Client: The site on this Paenibacillus nucleoside-diphosphate sugar epimerase is helical and crowded with acidic side chains, with basic and hydrophobic ones among them. How does a nanobody meet such mixed chemistry?

Target: MNNLQSKYETLLEEERLLADKIESCEECVEAILDYIAKKADTIHVLTAEEIVSAVHAIGKDLQTELLHVKLERSIVSNKLSGVL

Starting nanobody: DVQLVESGGGLVQPGGSLRLSCAASGFTFSRYAVGWFRQAPGKEREFIGAIVGIEGNIYYADSEQGRFTISRDNSKNTLYLQMNSLRPEDTAVYYCARSSLMLPFWDDANLIRYWGQGTLVTVSS

Backbone model:
């Protein structure tokens, strides 16, 4: 039972770390979009869009990982409460 | 810089009403999920409700849908919480929060990165 509580706390920290990584991706996308808006006359728009998409894709992969961790924590939480 | 500033807290008698405001700046207000949490003494932050994105769908925690109403005014970048029929157990610090676009778990305090400083609501005779 103490192992379940420890696992629950570890999963909370993993969620927090993944949230930090996802926020970094969001900040990078916003910064790149701001740069593109300022330089639109001098850059290849299709290439710029590919760069933004690549950063966003990293964020989407992290979101998928976060959903798995959240599901695992929900299962652990239910075991701690006796629902499962 | 993202800023959220709550106001409107104070002392109110049981059965009374209070309207809280959250002034937002530093982001495109209408595109984000913005919402309210509260923290009673000795408890963790509890989700109240949120307005989500351009479409403005509103989601409430199960326990408060009948007494509390969330609204926003996108022209003023302001989120509101109308609280009616207040009870002593509603005494708490009320927080405005913003979810990230890539992190749309607006009801999970563990994943919220952007908070106001809070406004105290005390419901007492």
């Amino acid at each position: 039972m103490n192992n379940l509580q420890s696992k629950y706390e570890t999963l909370l920290e993993e969620e927090r770390l993944l949230a930090d990584k996802i926020e970094s991706c969001e900040e990078c996308v916003e910064a790149i979009l701001d740069y593109i808006a300022k330089k639109a006359d001098t850059i290849h728009v299709l290439t710029a869009e590919e760069i933004v998409s690549a950063v966003h894709a990293i964020g989407k992969d992290l979101q998928t990982e976060l959903l798995h961790v959240k599901l695992e924590r929900s299962i652990v939480s239910n075991k701690l409460s006796g629902v499962l | 810089d993202v800023q959220l500033v709550e106001s409107g807290g104070g002392l109110v008698q049981p059965g009374g009403s209070l309207r809280l405001s959250c002034a937002a700046s530093g982001f495109t207000f209408s595109r984000y999920a913005v919402g309210w949490f509260r923290q009673a003494p000795g408890k963790e932050r509890e989700f109240i409700g949120a307005i989500v994105g351009i479409e403005g769908n509103i989601y409430y925690a199960d326990s408060e849908q009948g007494r509390f109403t969330i609204s926003r005014d996108n022209s003023k970048n302001t989120l509101y919480l109308q609280m009616n029929s207040l009870r002593p157990e509603d005494t708490a610090v009320y927080y405005c929060a913003r979810s990230s676009l890539m992190l749309p778990f607006w009801d999970d305090a563990n994943l919220i990165r952007y908070w106001g400083q809070g406004t105290l609501v005390t419901v007492s005779s």

Consultant: We can compare each design with the parent sequence, meaning the best so far. Every structure and outcome here is computed rather than measured. Numbering is sequential along each chain, and substitutions are always in the nanobody.

Client: Take tyrosine in place of Arg98 and glycine in place of Asp108, both in CDR3. Arg98 grazes target Glu23; Asp108 forms salt bridges with target Lys70 and Arg73. Keep or toss?

Consultant: Toss; predicted binding worsens greatly. No reliable pose emerges. Losing the salt bridges may matter, but this design cannot separate the substitutions.

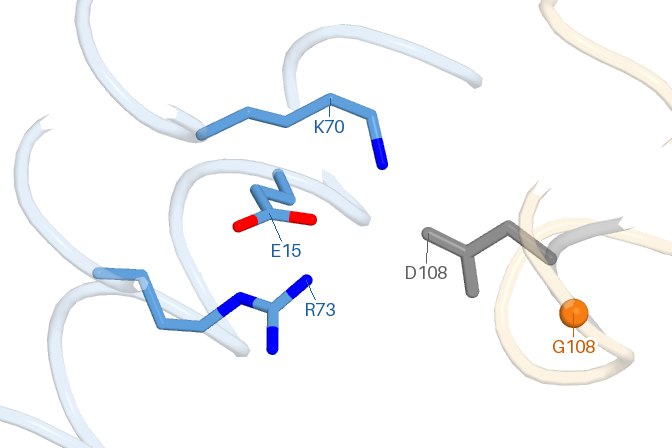
Glycine (orange) in place of Asp108 (gray), with target Glu15, Lys70 and Arg73 (blue). Each close-up shows one of several predicted models, with close polar atoms joined by dashes; only those that persist from model to model count as bonds in the text.

Client: Is binding gained or reduced with phenylalanine in place of Leu103 and leucine in place of Asn110? In CDR3, Leu103 rests against target Ala19 and Ile22, while Asn110 hydrogen-bonds to target Leu12 and Arg16.

Consultant: Reduced, by prediction. The pose is uncertain; crowding by the ring or a lost hydrogen bond could be responsible.

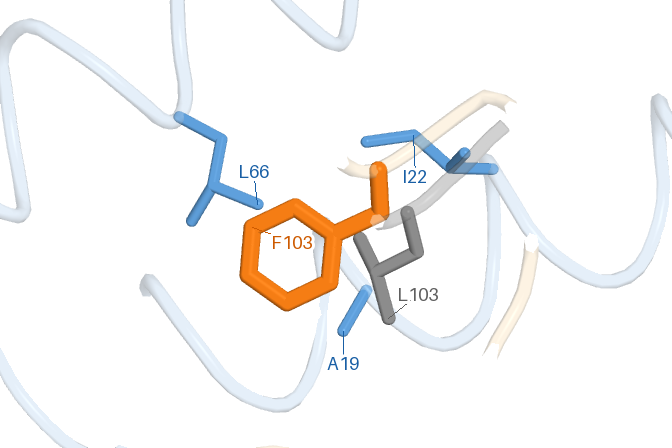
Phenylalanine in place of Leu103, with target Ala19, Ile22 and Leu66.

Client: True or false: threonine in place of Phe105, a CDR3 residue lying against target Leu66 and Lys70, would cost some binding.

Consultant: True, modelled binding drops. There is no dependable pose, but threonine is probably too small and polar to cover that surface.

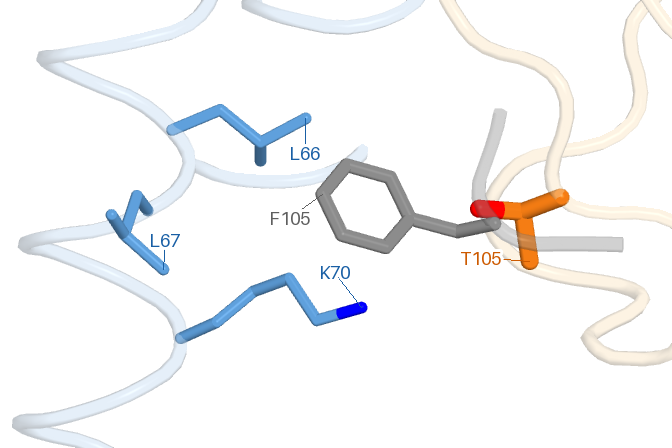
Threonine in place of Phe105, with target Leu66, Leu67 and Lys70.

Client: Tell me plainly whether arginine in place of Leu101 with isoleucine in place of Arg113 helps or harms. In CDR3, Leu101's backbone bonds to target Glu26; Arg113 pairs with target Asp20 and touches Glu23.

Consultant: Harms predicted binding, severely. The complex is poorly defined. The missing Asp20 salt bridge is one suspect, though either substitution could be responsible.

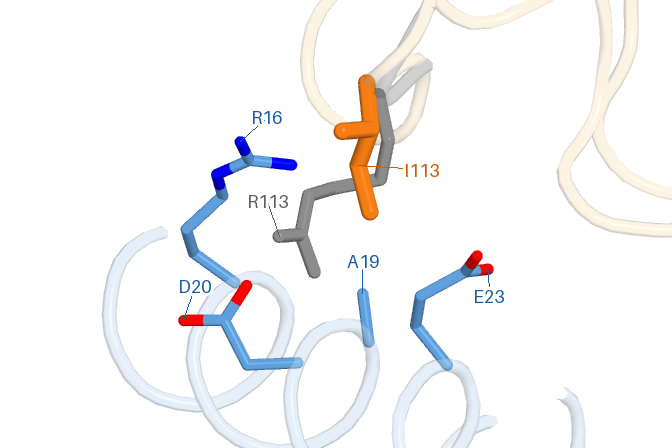
Isoleucine in place of Arg113, overlaid on the parent's pose, with target Arg16, Ala19, Asp20 and Glu23.

Client: Does alanine in place of Asp108, the partner of target Lys70 and Arg73, strengthen or weaken the complex?

Consultant: Weakens it greatly in the prediction, leaving no convincing pose. This lone substitution suggests the carboxylate matters, despite the like charge of target Glu15 nearby.

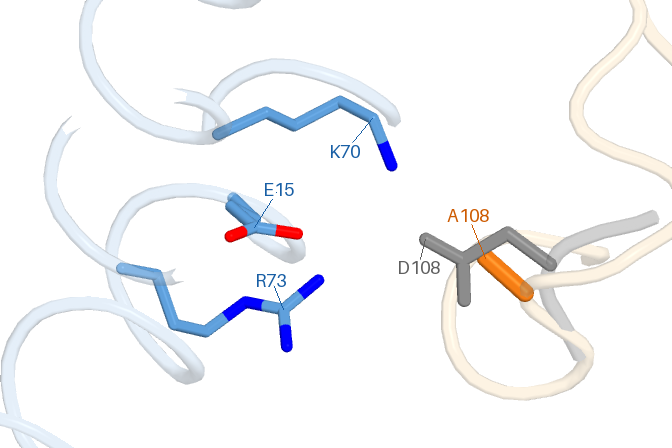
Alanine in place of Asp108, with target Glu15, Lys70 and Arg73.

Client: Is arginine in place of Ser100, which hydrogen-bonds from CDR3 to target Glu23, likely to make the binder stickier?

Consultant: No, predicted binding is about unchanged, so serine stays. Arginine forms salt bridges with target Asp20 and Glu23, but the cost of desolvating and ordering it may cancel them.

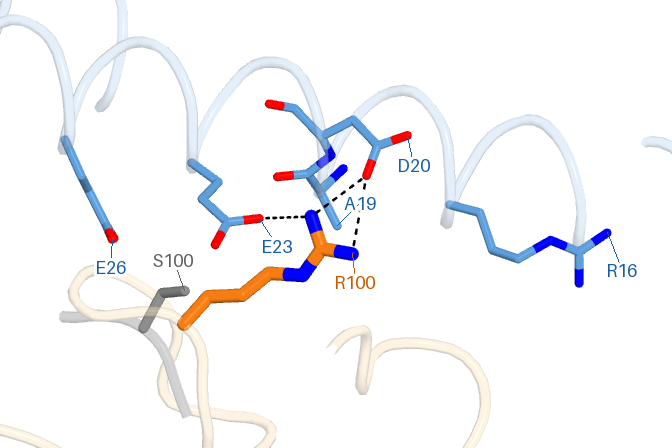
Arginine in place of Ser100, with target Ala19, Asp20 and Glu23.

Client: Histidine in place of Met102: keep or toss? This CDR3 methionine nestles among target Cys25, Glu26, His56 and Gly59, its backbone bonding to Glu26 and Gln63.

Consultant: Toss; computed binding worsens. No trustworthy pose results. A short, rigid, polar ring may fit this pocket poorly.

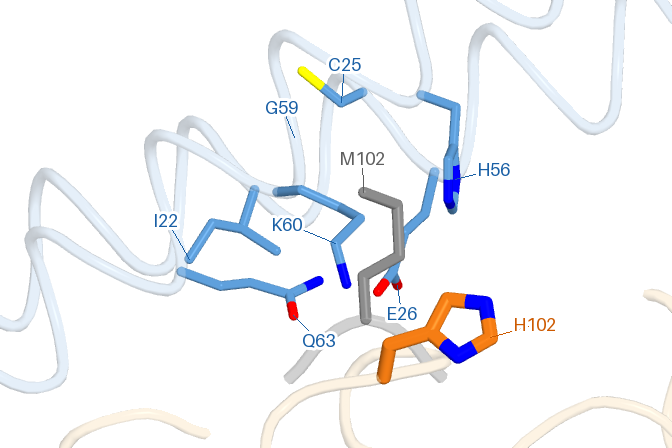
Histidine in place of Met102, with target Cys25, Glu26, His56 and Gly59.

Client: Is binding gained or reduced with proline in place of Phe105, the ring against target Leu66 and Lys70?

Consultant: Sharply reduced, by prediction. The pose is unresolved, but proline removes the aromatic surface and may also distort the loop.

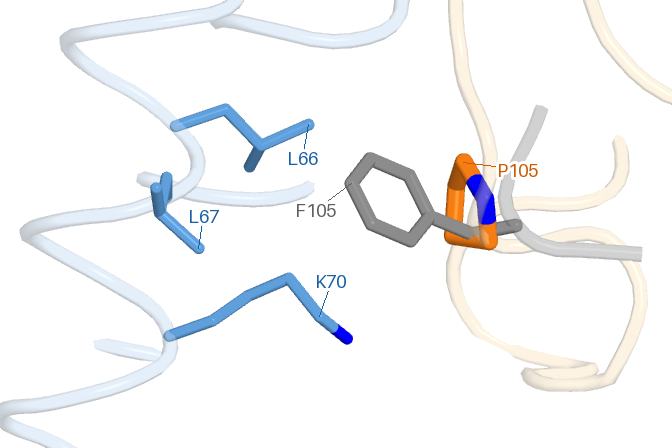
Proline in place of Phe105, with target Leu66, Leu67 and Lys70.

Client: True or false: glutamine in place of Leu111 would cost binding. This CDR3 leucine touches target Glu15, Ala19 and Lys70.

Consultant: True, a large loss is predicted, with no settled pose. Charged side chains have hydrocarbon stems, which probably suit leucine better than an amide.

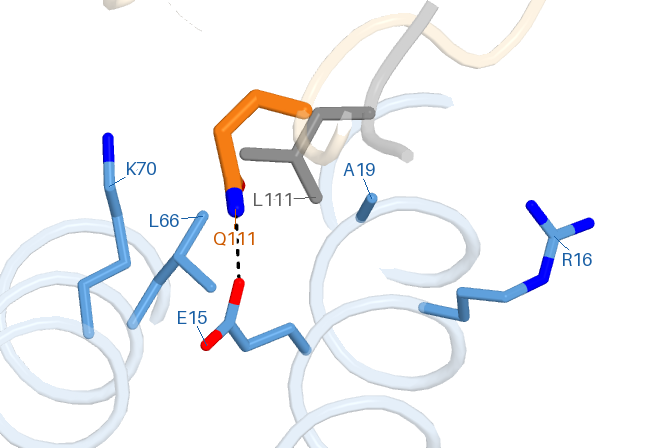
Glutamine in place of Leu111, with target Glu15, Ala19 and Lys70.

Client: Tell me plainly whether tryptophan in place of Met102, amid target Cys25, Glu26, His56 and Gly59, helps or harms.

Consultant: Helps predicted binding, and this becomes the parent sequence. Tryptophan keeps those contacts and reaches target Ile22 and Val29, probably filling the pocket more fully.

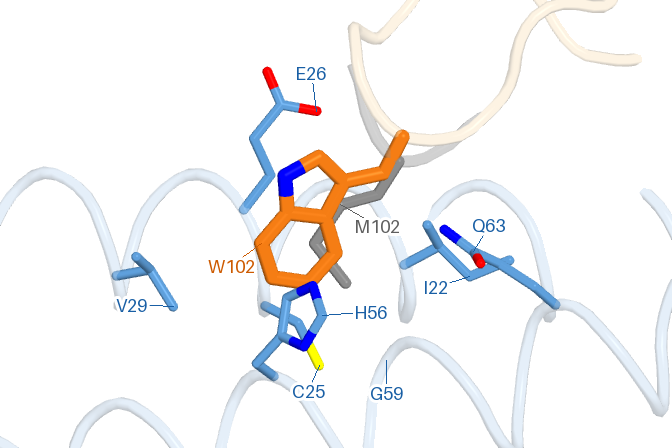
Tryptophan in place of Met102, with target Ile22, Cys25, Val29 and His56.

Client: Do tryptophan in place of Phe105 and lysine in place of Tyr114 strengthen or weaken the complex? Phe105 now touches target Leu66, Leu67 and Lys70; Tyr114, in CDR3, touches target Glu23 and hydrogen-bonds to Glu27.

Consultant: They strengthen the modelled complex, and both join the parent sequence. Tryptophan covers the same residues, while lysine forms a salt bridge with target Glu27. The broader ring, the charge or both may contribute.

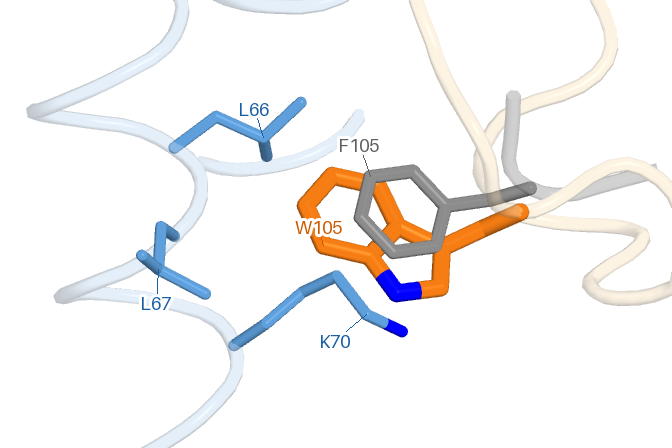
Tryptophan in place of Phe105, with target Leu66, Leu67 and Lys70.

Client: Is methionine in place of Trp102 likely to make this parent stickier? The tryptophan contacts target Ile22, Cys25, Glu26, Val29, His56, Gly59 and Gln63.

Consultant: No, it is expected to be less sticky. Backbone hydrogen bonds that this parent lacks return, but contacts with target Cys25, Val29 and His56 go, which may outweigh them.

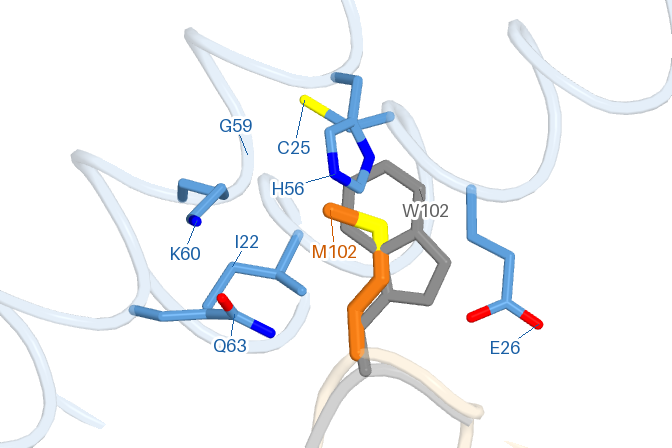
Methionine in place of Trp102, with target Ile22, Glu26, Gly59 and Gln63.

Client: Glutamine in place of Trp102, in that same pocket, plus isoleucine in place of Leu103, now against target Ile22 and Leu66: keep or toss?

Consultant: Either; predicted binding is about the same, and the parent sequence stays. Glutamine covers less, but its backbone bonds to target Glu26 and Gln63, and isoleucine adds target Ala19. These may compensate, so bulk at 102 is apparently not the only option.

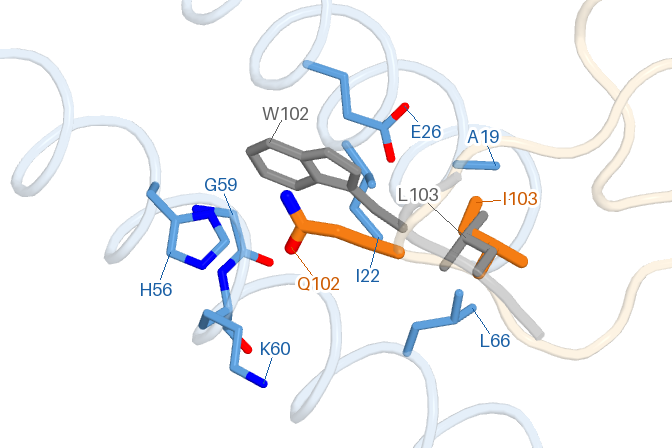
Glutamine in place of Trp102 and isoleucine in place of Leu103, with target Ala19, Ile22, Glu26 and Leu66.

Client: Is binding gained or reduced with aspartate in place of both Tyr32 and Asn110? Tyr32, in CDR1, hydrogen-bonds to target Glu26, and Asn110 to target Leu12, Glu15 and Arg16.

Consultant: Greatly reduced, in the prediction. Asp32 sits near the like-charged target Glu26. Asp110 pairs with target Arg16 and Arg73, but binder Asp108 loses its bridge to Arg73. Repulsion, competition or both could explain it.

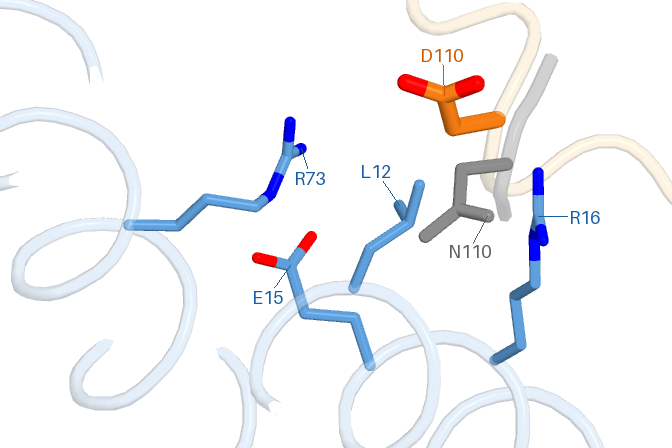
Aspartate in place of Asn110, with target Leu12, Glu15, Arg16 and Arg73.

Client: True or false: asparagine in place of Arg98 with alanine in place of Ser100 would cost binding. Here Arg98 pairs with target Glu23, and Ser100 hydrogen-bonds to target Glu26.

Consultant: True, computed binding falls steeply, and no clear pose remains. Each substitution removes a partner for a target acid, so either may contribute.

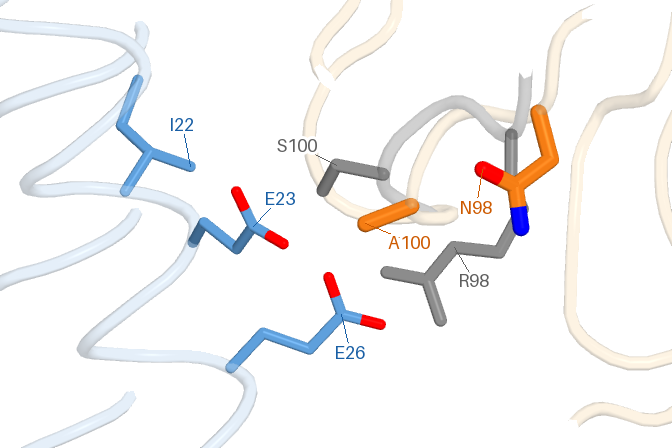
Asparagine in place of Arg98 and alanine in place of Ser100, with target Ile22, Glu23 and Glu26.

Client: Tell me plainly whether histidine in place of Trp102 with arginine in place of Lys114 helps or harms. Trp102 occupies the pocket by target Val29 and His56; Lys114 pairs with target Glu27.

Consultant: Harms predicted binding badly. Arginine bridges target Glu23 and Glu27, but histidine retains only target Glu26, making the vacated pocket the likelier cause.

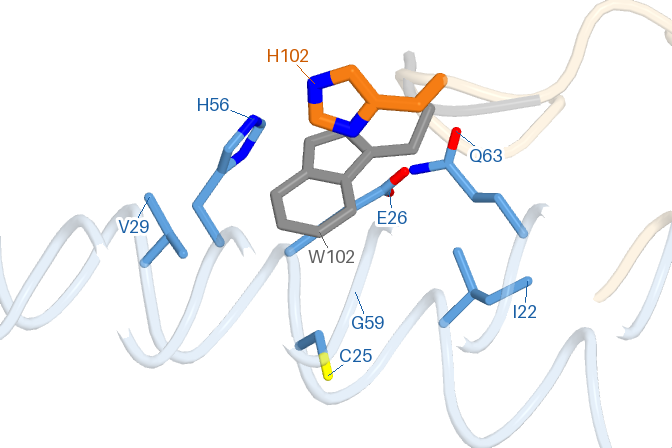
Histidine in place of Trp102, with target Ile22, Glu26, Val29 and His56.

Client: Does histidine in place of Trp102 alone, in that pocket, strengthen or weaken the complex?

Consultant: Weakens the modelled complex greatly, so it suffices for a large loss. Again it touches only target Glu26. Histidine seems to offer neither tryptophan's reach nor the flexibility of methionine or glutamine.

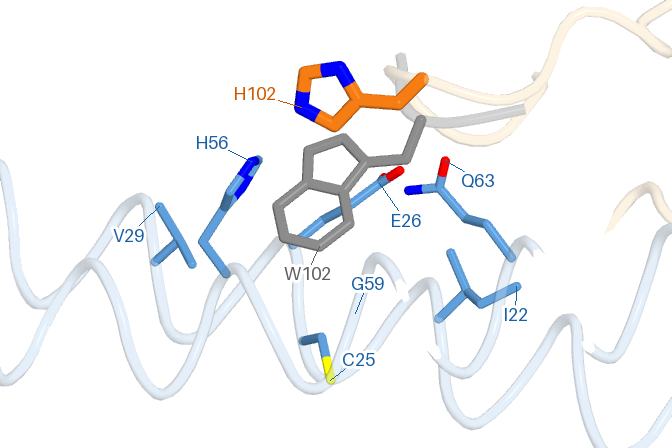
Histidine in place of Trp102, with target Cys25, Glu26, Gly59 and Gln63.

Client: Are proline in place of Trp105 and serine in place of Asp108 likely to make the binder stickier? Trp105 covers target Leu66, Leu67 and Lys70; Asp108 pairs with target Lys70 and Arg73.

Consultant: No, it is expected to be far less sticky. Neither new residue keeps a consistent contact. Binder Asp107 picks up target Lys70, apparently without making up the loss.

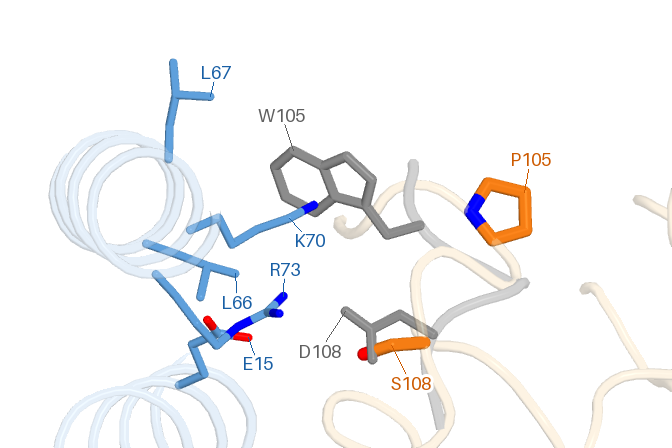
Proline in place of Trp105 and serine in place of Asp108, with target Leu66, Leu67, Lys70 and Arg73.

Client: Glutamine in place of Ser99, a CDR3 residue that only brushes target Glu23: keep or toss?

Consultant: Keep; predicted binding improves, and it joins the parent sequence. Glutamine also scarcely reaches Glu23. Binder Trp102 regains a backbone bond to target Gln63 while other contacts disappear, so the contacts don't clearly explain the gain.

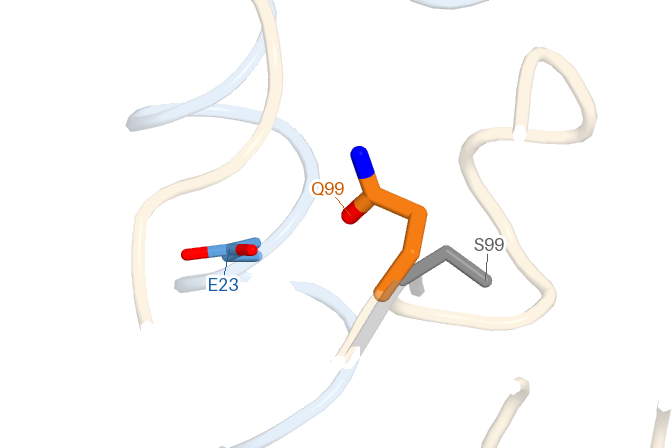
Glutamine in place of Ser99, with target Glu23.

Client: Which design ranks best overall?

Consultant: The one carrying Gln99, Trp102, Trp105 and Lys114. Its predicted binding is far better than the starting nanobody's, with moderate confidence in the interface.

Sequence: DVQLVESGGGLVQPGGSLRLSCAASGFTFSRYAVGWFRQAPGKEREFIGAIVGIEGNIYYADSEQGRFTISRDNSKNTLYLQMNSLRPEDTAVYYCARQSLWLPWWDDANLIRKWGQGTLVTVSS

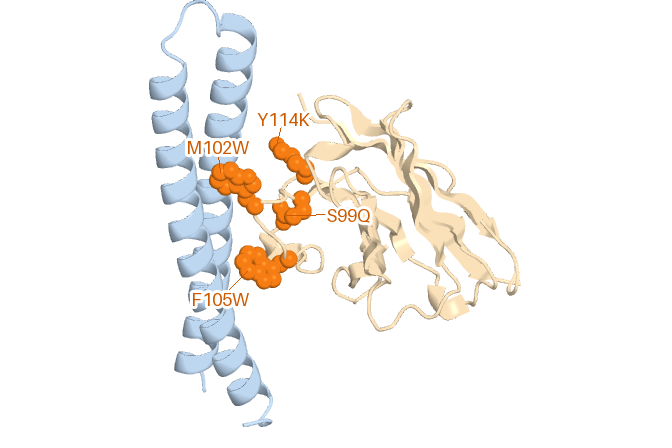
The final complex, with the target pale blue, the binder pale orange and side chains that differ from the start as orange spheres.

Client: What does this target want from a binder?

Consultant: The predictions favor an interface carried by CDR3, with hydrophobic packing flanked by matched charges. They favor tryptophan at 102 for the pocket around target Cys25, Val29 and His56, although glutamine paired with Ile103 does comparably. They also favor an aromatic ring at 105 over target Leu66, Leu67 and Lys70, and aliphatic side chains at 103 and 111.

Among polar positions, they favor aspartate at 108 facing target Lys70 and Arg73 and, for unclear reasons, glutamine at 99. Support for binder Arg98, Asn110, Arg113 and Lys114 comes only from paired substitutions. They disfavor histidine at 102, threonine or proline at 105, glutamine at 111, removing the charge at 108 and, tentatively, placing an acid beside target Glu26.